User: What chemical problem does this site pose? The target is an HU family DNA-binding protein from Bacteroidales: MDNRTFIDKIAEKTGRSREEISDLTESLGVIVAEAIKDGDIVAIPSVGTFEPKLRAERITIHPSSGKKMLIPPKLTINFKPSSLLKQKIR

The starting binder is an antibody Fv, numbered sequentially along each chain: VH: QVQLQQSGAELVKPGASVKLSCTPSGFTYDNILIQWVKQRPEQGLEWIGRINIQLGIAKYDPKFQGKATITADTSSNTAYLQLSSLTSEDTAVYYCASPDIEEGLGHALAYWGQGTTVTVSS VL: DIEMTQSPSSLGVSVGEKVTMSCKSSQNFTGLFGIGNDLAWYQQKPGQSPKLLIYWASNRASGVPDRFTGTGSGTDFTLTISSVKAEDLAVYYCQQAYGGFITFGAGTKLELK

Predicted structure:
């Protein structure tokens, strides 16, 4: 599903304008990123939870030099679907 | 079984500092959020702040900035609450609590420690 | 900052009565999308830690009896006990999570008449 169709479907279901839904959807991404950087979760009922995930540092072999390389820790985002959302796809 | 084990009661003098601990056990996930909550005798609940133990990132209620310092030690999986420049207003029970991230309860605090009583007396 | 106003501050009841208590948030999102209210209710008996009763304003936590019902949305929330038992005598707190902060109400004390 393309983003335009996604926005249109939410606008239809909520009775709100496409512009309102687009603005809210963009704000969602910004707010989730800020909360994750703050070490918080973002829980959305009937959808799921965004949470921080710290990828551990690791050592690998550089393909051109053969020397050990340190891959530093990286903050990523994990999403866990809610039980209600999982039930809807059955 | 999920548990939050807190350190024992503290009797301290005004002007001193105290460091309380909260150790989670039985959690099946890595993102353990520890919320610190103050309750003065026969009073309500006050949120102090929280920490993500894995990330070591803390957030505070502005009322407790300068009073409270929240830290974590990932090697011992323990969160700490340090209270500085103690006064009689700091006499309270201090709880740690945690939401259940896996069950989708939002920030509702499913798990509570037993509380640590701090008494500030001259 | 969010303020949570609970009323009444105390309430005298007889066993078997229906009880209703209120929690009001100072936060007002008039007409905008609610992604659900991250609002909880807790029971605290003397000498005990708080116990979670309700999450997402209306969902009972595991092991909470059916006589406890949470309702409301936006700024106005209600906890109802359909038929009070002696074991329900406690202080009840509401709590909202917003803006990365947690805020508790001052509590409603439920007492025997």
């Amino acid at each position: 599903m393309d983003n335009r169709t996604f926005i249109d479907k939410i606008a239809e279901k909520t009775g709100r304008s496409r512009e309102e839904i687009s603005d809210l959807t963009e704000s969602l991404g910004v707010i989730v990123a800020e909360a994750i950087k703050d070490g918080d979760i973002v829980a959305i009922p009937s959808v799921g939870t965004f949470e921080p995930k710290l990828r551990a540092e690791r050592i690998t072999i550089h393909p051109s030099s053969g020397k050990k390389m340190l891959i530093p820790p990286k903050l990523t985002i994990n999403f866990k679907p809610s039980s209600l959302l999982k039930q809807k796809i059955r | 079984q999920v548990q939050l084990q807190q350190s024992g009661a503290e009797l301290v003098k005004p002007g001193a500092s105290v460091k309380l601990s909260c150790t989670p056990s039985g959690f099946t996930y890595d993102n353990i959020l520890i919320q610190w909550v103050k309750q003065r005798p026969e009073q309500g609940l006050e949120w102090i702040g929280r920490i993500n133990i894995q990330l070591g990132i803390a957030k505070y209620d502005p009322k407790f900035q300068g009073k409270a310092t929240i830290t974590a030690d990932t090697s011992s999986n323990t969160a700490y609450l340090q209270l500085s420049s103690l006064t009689s207003e700091d006499t309270a029970v201090y709880y740690c609590a945690s939401p259940d991230i896996e069950e989708g309860l939002g920030h509702a605090l499913a798990y509570w420690g037993q509380g640590t009583t701090v008494t500030v007396s001259s | 900052d969010i303020e949570m106003t609970q009323s009444p501050s105390s309430l005298g009841v007889s066993v078997g009565e229906k009880v209703t208590m209120s929690c009001k948030s100072s936060q007002n999102f008039t007409g905008l999308f609610g992604i659900g209210n991250d609002l909880a209710w807790y029971q605290q008996k003397p000498g005990q830690s708080p116990k979670l009763l309700i999450y997402w304003a209306s969902n009972r936590a595991s092991g909470v009896p059916d006589r406890f019902t949470g309702t409301g949305s936006g700024t106005d929330f209600t906890l109802t006990i359909s038929s009070v038992k002696a074991e329900d005598l406690a202080v009840y707190y509401c709590q909202q999570a917003y803006g990365g902060f947690i805020t508790f109400g001052a509590g409603t004390k439920l007492e025997l008449k």

Advisor: The site mixes greasy side chains with charges and exposed backbone, so a binder must cover the former while finding partners for the rest. Initially, the heavy chain pairs with the charges of target D38 and K80, hydrogen-bonds to the backbone at G39 and P52, and covers I41. The light chain meets target T14, L24, A43 and P45. Every structure and binding outcome here comes from computation, not experiment.

User: Could light-chain G99R give the binder a tighter hold on the target?

Advisor: Yes, a tighter hold is predicted, and this mutant becomes the template. Neither glycine nor arginine makes steady target contact from this CDR-L3 position, so the contacts leave the gain unexplained.

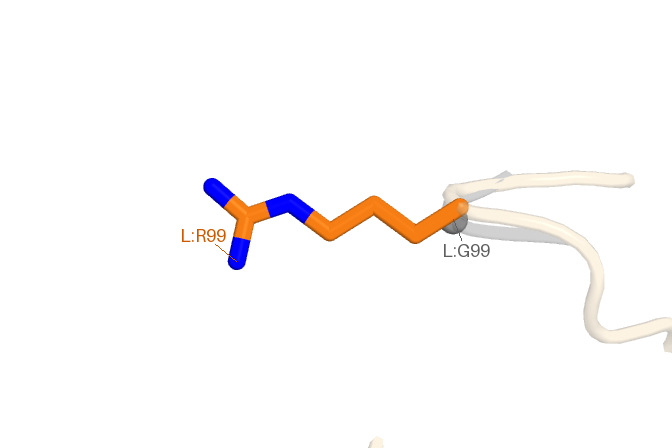
Light-chain G99R has no target residue near enough to draw; close-ups show old side chains gray, new ones orange and target residues blue. The close-ups each come from a single predicted structure, whose polar contacts are dashed; the text goes by what most predictions agree on, which may be fewer bonds.

User: Do heavy-chain Y29I and I57V with light-chain F33M weaken or strengthen binding?

Advisor: They weaken predicted binding, so the template stays. Heavy-chain position 29 still grazes target K80, and V57 keeps target D38 and G39. Light-chain position 33 trades target L28 for L24. Meanwhile, heavy-chain L33 loses target I41 and heavy-chain L55 loses target L54. That thinner hydrophobic coverage may be the cost, though no single change can be blamed.

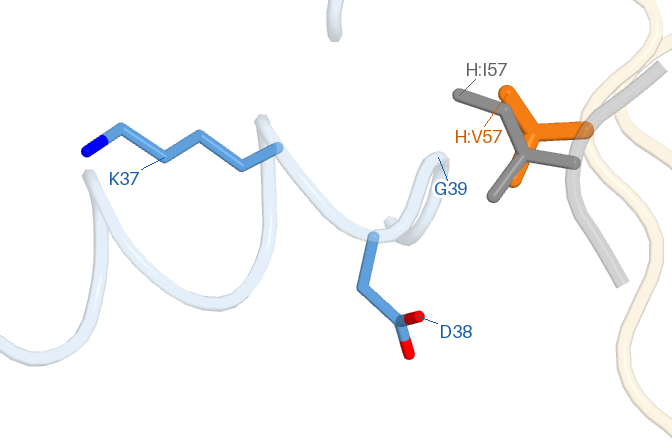
Heavy-chain I57V is shown beside target K37, D38 and G39.

User: True or false: with heavy-chain N31Y, N52T and G106W, the binder no longer binds as well as the template.

Advisor: True, it is predicted to bind far less well, and cannot be placed reliably on the target. In the template, both asparagines hydrogen-bond to target backbone, N31 at P52 and N52 at G39, while G106 skims target I41 and A43. Disrupted bonds or crowding by tryptophan could each contribute.

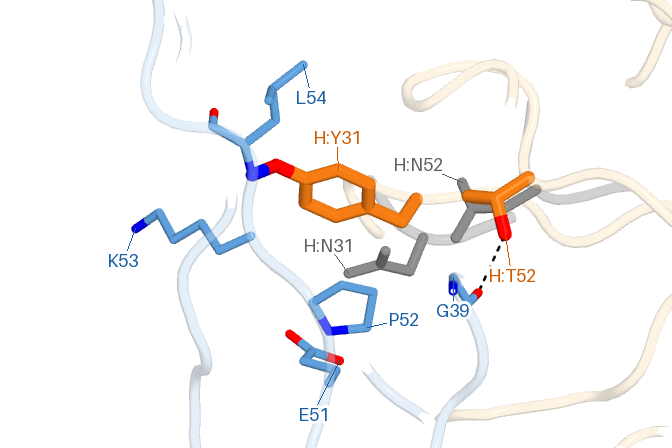
Heavy-chain N31Y and N52T are shown with target G39, E51, P52, K53 and L54.

User: Tell me whether heavy-chain G106Y alone gains or loses affinity.

Advisor: It loses a great deal of predicted affinity, again without a trustworthy pose. This CDR-H3 glycine lies just off target I41 and A43. With tyrosine failing alone and tryptophan in company, I infer that there is no room for a ring, or that the loop needs glycine's flexibility.

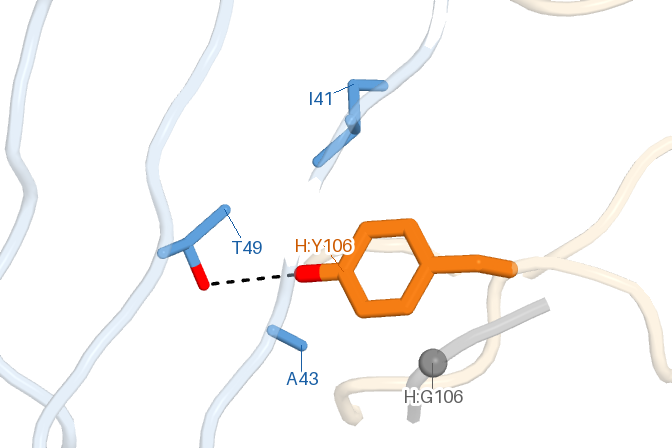
Heavy-chain G106Y is shown near target I41, A43 and T49.

User: Could heavy-chain A108E give a tighter hold?

Advisor: No, the modelled hold is looser. Neither residue steadily touches the target, but nearby heavy-chain H107 loses its hydrogen bond to target D40 and its contact with I41, and light-chain W56 leaves target A43. Heavy-chain D30 gains a salt bridge to target K53, and light-chain L32 reaches target R16 and L24, evidently without compensating. The added charge may unsettle CDR-H3.

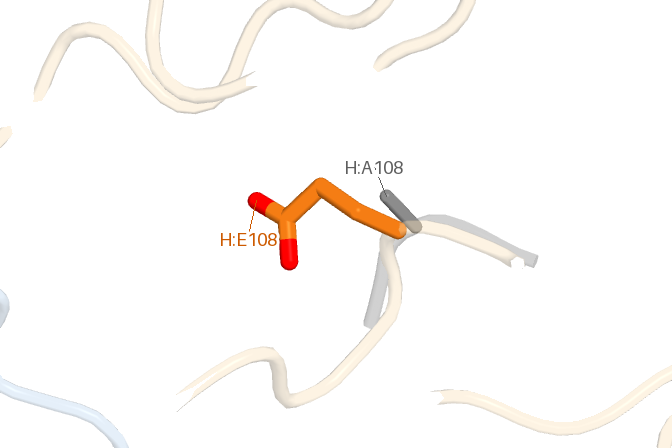
Heavy-chain A108E is shown with no target residue close enough to draw.

User: Do heavy-chain E102D and light-chain F29I and D38E weaken or strengthen binding?

Advisor: They strengthen it in the prediction, and all three enter the template. The shorter acid at heavy-chain 102 keeps the salt bridge to target K80, while neither light-chain position has steady target contact before or after. The contacts do not reveal which change helps.

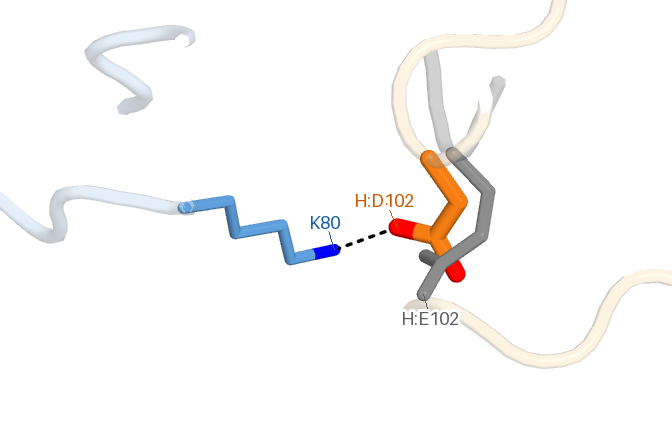
Heavy-chain E102D is shown with target K80.

User: True or false: with light-chain L32V, the binder no longer binds as well as the template.

Advisor: True, the computed binding is weaker, and leucine stays. It rests against target L28, whereas valine, one carbon shorter, makes no steady contact. In this version of CDR-L1, valine seems to fall short of the surface.

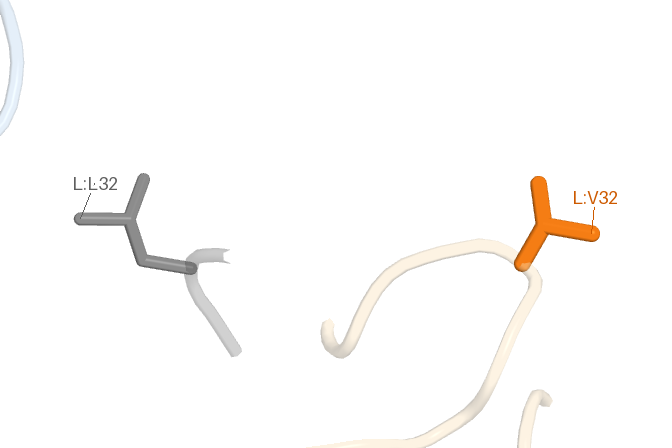
Light-chain L32V is shown with the old binder laid onto the new pose and no target residue within drawing range.

User: Tell me whether the mutant combining light-chain L32V, F33L and N37S gains or loses affinity.

Advisor: It gains predicted affinity and becomes the template. Light-chain V32 now nestles among target L28, I31, V42 and I44. Light-chain L33 covers target L24, T25, L28 and I44, where phenylalanine met only L24. Light-chain position 37 still makes no steady contact.

Light-chain I35 and R99 also reach target I44 and I31, respectively, and heavy-chain R50 gains a salt bridge to target D40. Since valine alone is unfavorable, its value depends on its neighbors. Perhaps removing the ring lets the loop settle into this hydrophobic patch, though N37S may contribute.

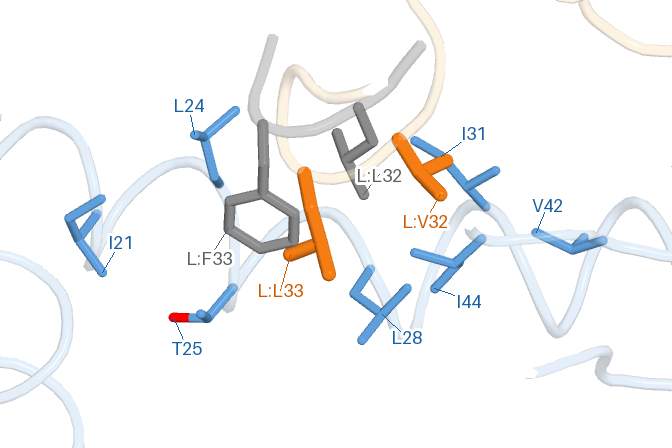
Light-chain F33L and L32V are shown among target L24, T25, L28, I31, V42 and I44.

User: Could heavy-chain D30E and G104V with light-chain A97G give a tighter hold?

Advisor: No, the predicted hold stays similar, and the template is kept. Unlike glycine, heavy-chain V104 touches target A43, G48 and S82, and heavy-chain I101 picks up target T49. However, heavy-chain H107 loses target I41 and light-chain L33 loses target I44, so gains and losses may cancel. The other two changed positions make no steady contact.

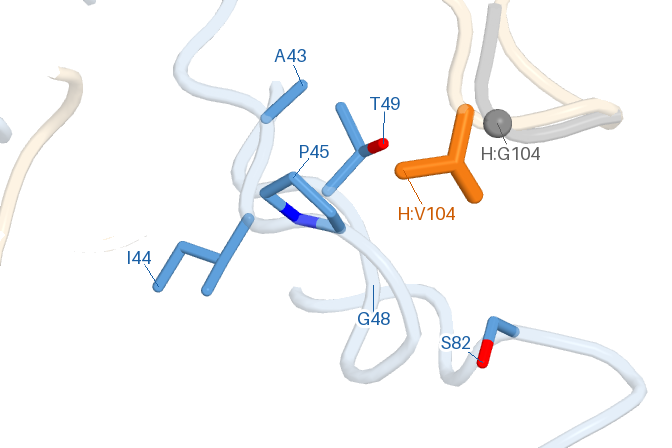
Heavy-chain G104V is shown near target A43, G48, T49 and S82.

User: Do heavy-chain D30E, Q54R and G104V weaken or strengthen binding?

Advisor: Neither; modelled binding is steady, so none is kept. V104 again reaches target G48 and S82, R54 only brushes target L54 as glutamine does, and E30 makes no lasting contact. Heavy-chain N31 adds a hydrogen bond to target E51. Extra contacts evidently need not bring a net benefit.

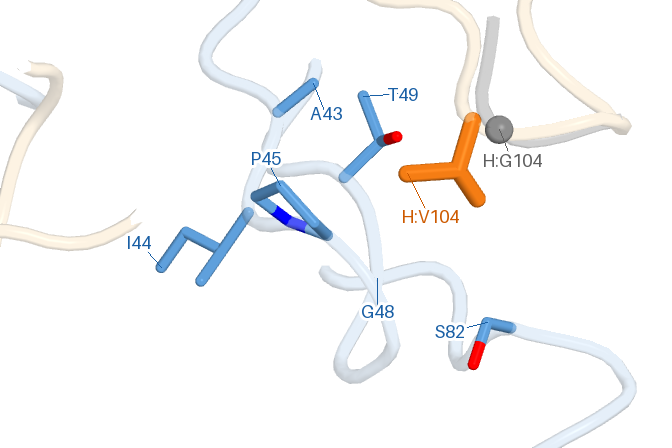
Heavy-chain G104V is shown with target residues including G48 and S82.

User: True or false: with heavy-chain Q54L and light-chain V32I and L33F, the binder no longer binds as well as the template.

Advisor: True, it is expected to bind less well. Light-chain position 32 keeps target L28 and adds S27, but gives up I31, V42 and I44, while light-chain F33 retains only target L28. Light-chain I35 and R99 lose their contacts with target I44 and I31. Heavy-chain position 54 drifts from target L54, and heavy-chain R50 gains a salt bridge to target D38. The bulkier light-chain pair probably fits the patch poorly, despite being hydrophobic.

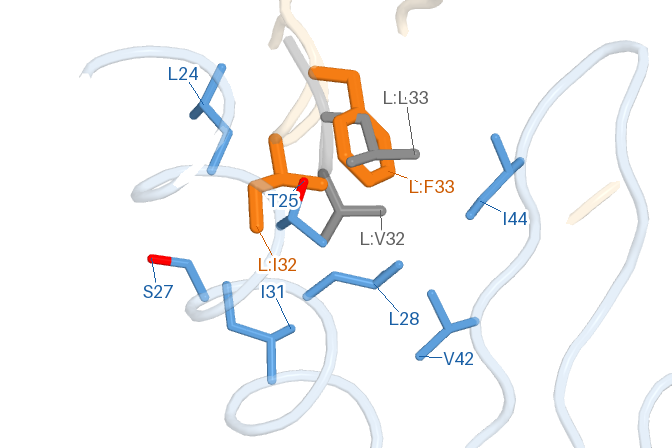
Light-chain L33F and V32I are shown with target L24, S27, L28, I31, V42 and I44.

User: Tell me whether the mutant with heavy-chain L33F and N52Q and light-chain L33E gains or loses affinity.

Advisor: It loses heavily in predicted affinity, and no dependable pose emerges. In the template, heavy-chain L33 covers target I41, heavy-chain N52 bonds to the target G39 backbone, and light-chain L33 sits in the hydrophobic patch. Burying glutamate there should be costly, but either enlarged heavy-chain residue could also interfere.

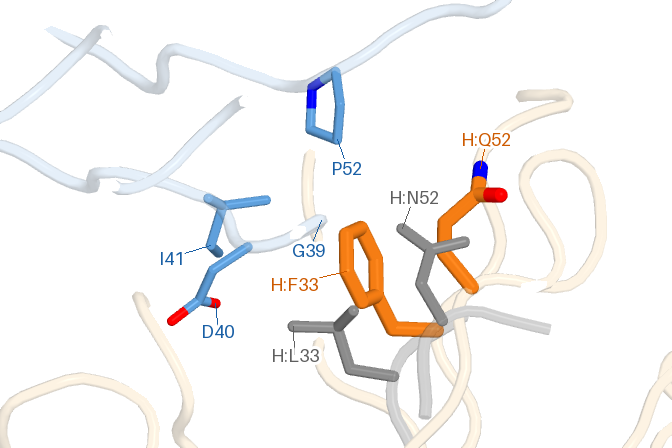
Heavy-chain L33F and N52Q are shown with target G39, D40, I41 and P52.

User: Could light-chain V32S, L33F and W56E give a tighter hold?

Advisor: No, the computed hold is far looser. Serine abandons valine's hydrophobic partners and merely grazes target R16, phenylalanine keeps only target L24, and glutamate retains target P45 but loses A43. Light-chain R99 also leaves target I31. Two polar replacements and a bulky ring plausibly undo much of the light chain's nonpolar fit.

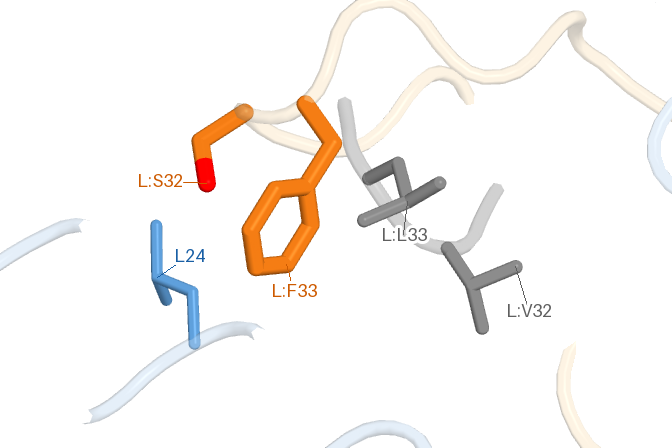
Light-chain L33F and V32S are shown with target L24, the old binder laid onto the new pose.

User: Do heavy-chain N31Y and L33N with light-chain G34Q weaken or strengthen binding?

Advisor: They weaken it, by prediction. Heavy-chain Y31 leaves target P52 to touch K53 and bond to the L54 backbone. Heavy-chain N33 only skims target G39 and I41, and heavy-chain N52 loses its grip on target G39. Light-chain Q34 bonds to target R16 and contacts L24, both only brushed by glycine, while light-chain L33 loses target T25. The new bonds seem not to repay the lost anchors.

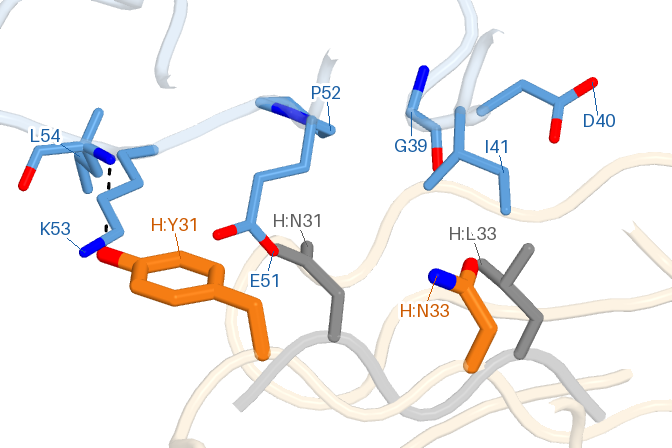
Heavy-chain N31Y and L33N are shown near target G39, I41, P52, K53 and L54.

User: True or false: with heavy-chain L33H and N52R and light-chain G36T, the binder no longer binds as well as the template.

Advisor: True, predicted binding is much weaker. Arginine bonds to target backbone at both G39 and P52, and threonine firms up a glancing contact with target P45. But histidine hardly reaches target I41, heavy-chain N31 no longer rests against target P52, and heavy-chain R50 switches from target D40 to D38. Again, extra hydrogen bonding appears a poor substitute for close fit.

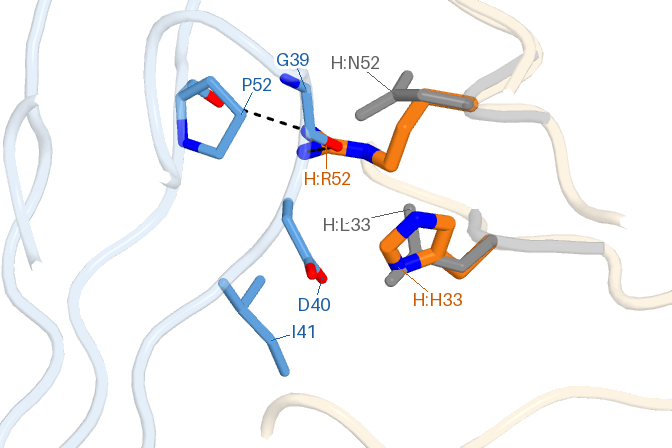
Heavy-chain N52R and L33H are shown beside target G39, D40, I41 and P52.

User: Tell me whether the heavy-chain N31I, Q54I and I57S mutant gains or loses affinity.

Advisor: It loses much of its modelled affinity. The side chain of heavy-chain I31 cannot hydrogen-bond, and it leaves target P52. I54 loses the faint contact with target L54, and S57 only grazes target D38 and G39. Heavy-chain R50 swaps target D40 for D38, and light-chain V32 loses target V42. A new salt bridge from heavy-chain D30 to target K53 apparently cannot offset these losses.

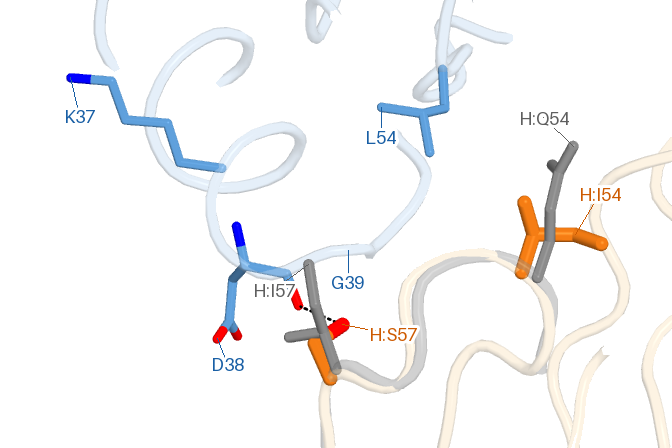
Heavy-chain I57S and Q54I are shown with target K37, D38, G39 and L54.

User: Could heavy-chain I57V with light-chain G34R and R99F give a tighter hold?

Advisor: No, a far looser hold is predicted. Heavy-chain V57 keeps target D38 but loses G39. Light-chain R34 brings a positive charge close to target R16, light-chain F99 loses arginine's contact with target I31, and light-chain V32 comes away from target L28, I31 and V42. Repulsion may displace CDR-L1, although this mutant does not isolate it.

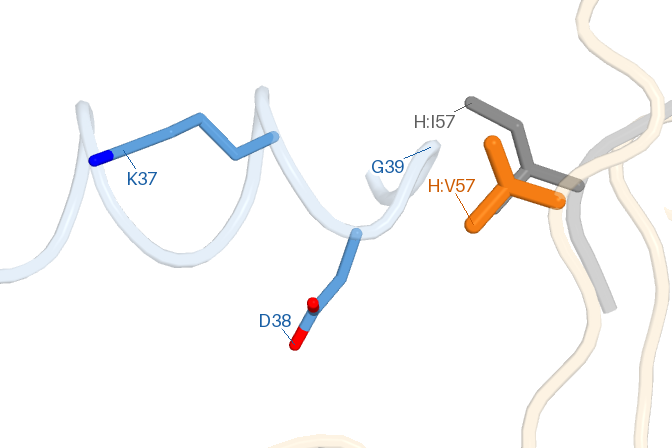
Heavy-chain I57V is shown next to target K37, D38 and G39.

User: Which design comes out best overall?

Advisor: The template carrying heavy-chain E102D and light-chain F29I, L32V, F33L, N37S, D38E and G99R. Its predicted binding is far better than the start's, with moderate confidence in the interface. Its sequence is: VH: QVQLQQSGAELVKPGASVKLSCTPSGFTYDNILIQWVKQRPEQGLEWIGRINIQLGIAKYDPKFQGKATITADTSSNTAYLQLSSLTSEDTAVYYCASPDIDEGLGHALAYWGQGTTVTVSS VL: DIEMTQSPSSLGVSVGEKVTMSCKSSQNITGVLGIGSELAWYQQKPGQSPKLLIYWASNRASGVPDRFTGTGSGTDFTLTISSVKAEDLAVYYCQQAYRGFITFGAGTKLELK

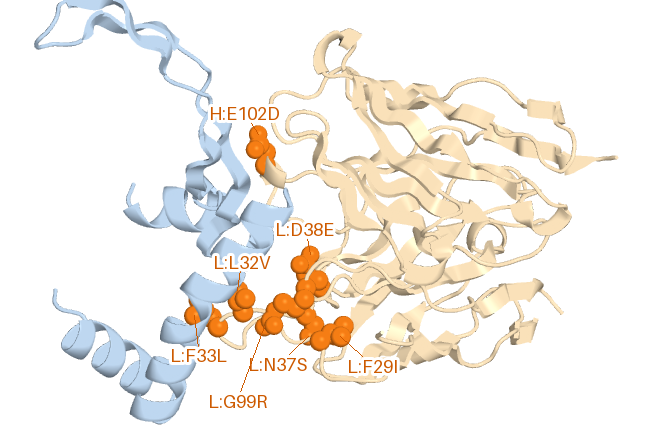
The final complex is shown with the target pale blue, the binder pale orange and side chains differing from the start as orange spheres.

User: What does this target want from a binder?

Advisor: The predictions favor compact aliphatic side chains against target L24, L28, I31, V42 and I44, supplied by light-chain V32 and L33 together, supported by I35. Light-chain R99 borders target I31, and light-chain W56 covers target A43 and P45.

On the heavy chain, they favor keeping N31 and N52 for bonds to target backbone at P52 and G39, L33 and I101 as hydrophobic cover for target I41, L55 against target P52, L54 and L75, and I57 against target D38 and G39. Heavy-chain R50 and H107 partner target D40, while heavy-chain K59 and D102 supply opposite charges to target D38 and K80.

They disfavor a ring at heavy-chain 106 and an acid at heavy-chain 108. Less certainly, because the evidence comes from combined changes, avoid polar or bulkier residues at light-chain 32 and 33, positive charge near target R16, and replacements for heavy-chain N31, L33 and N52.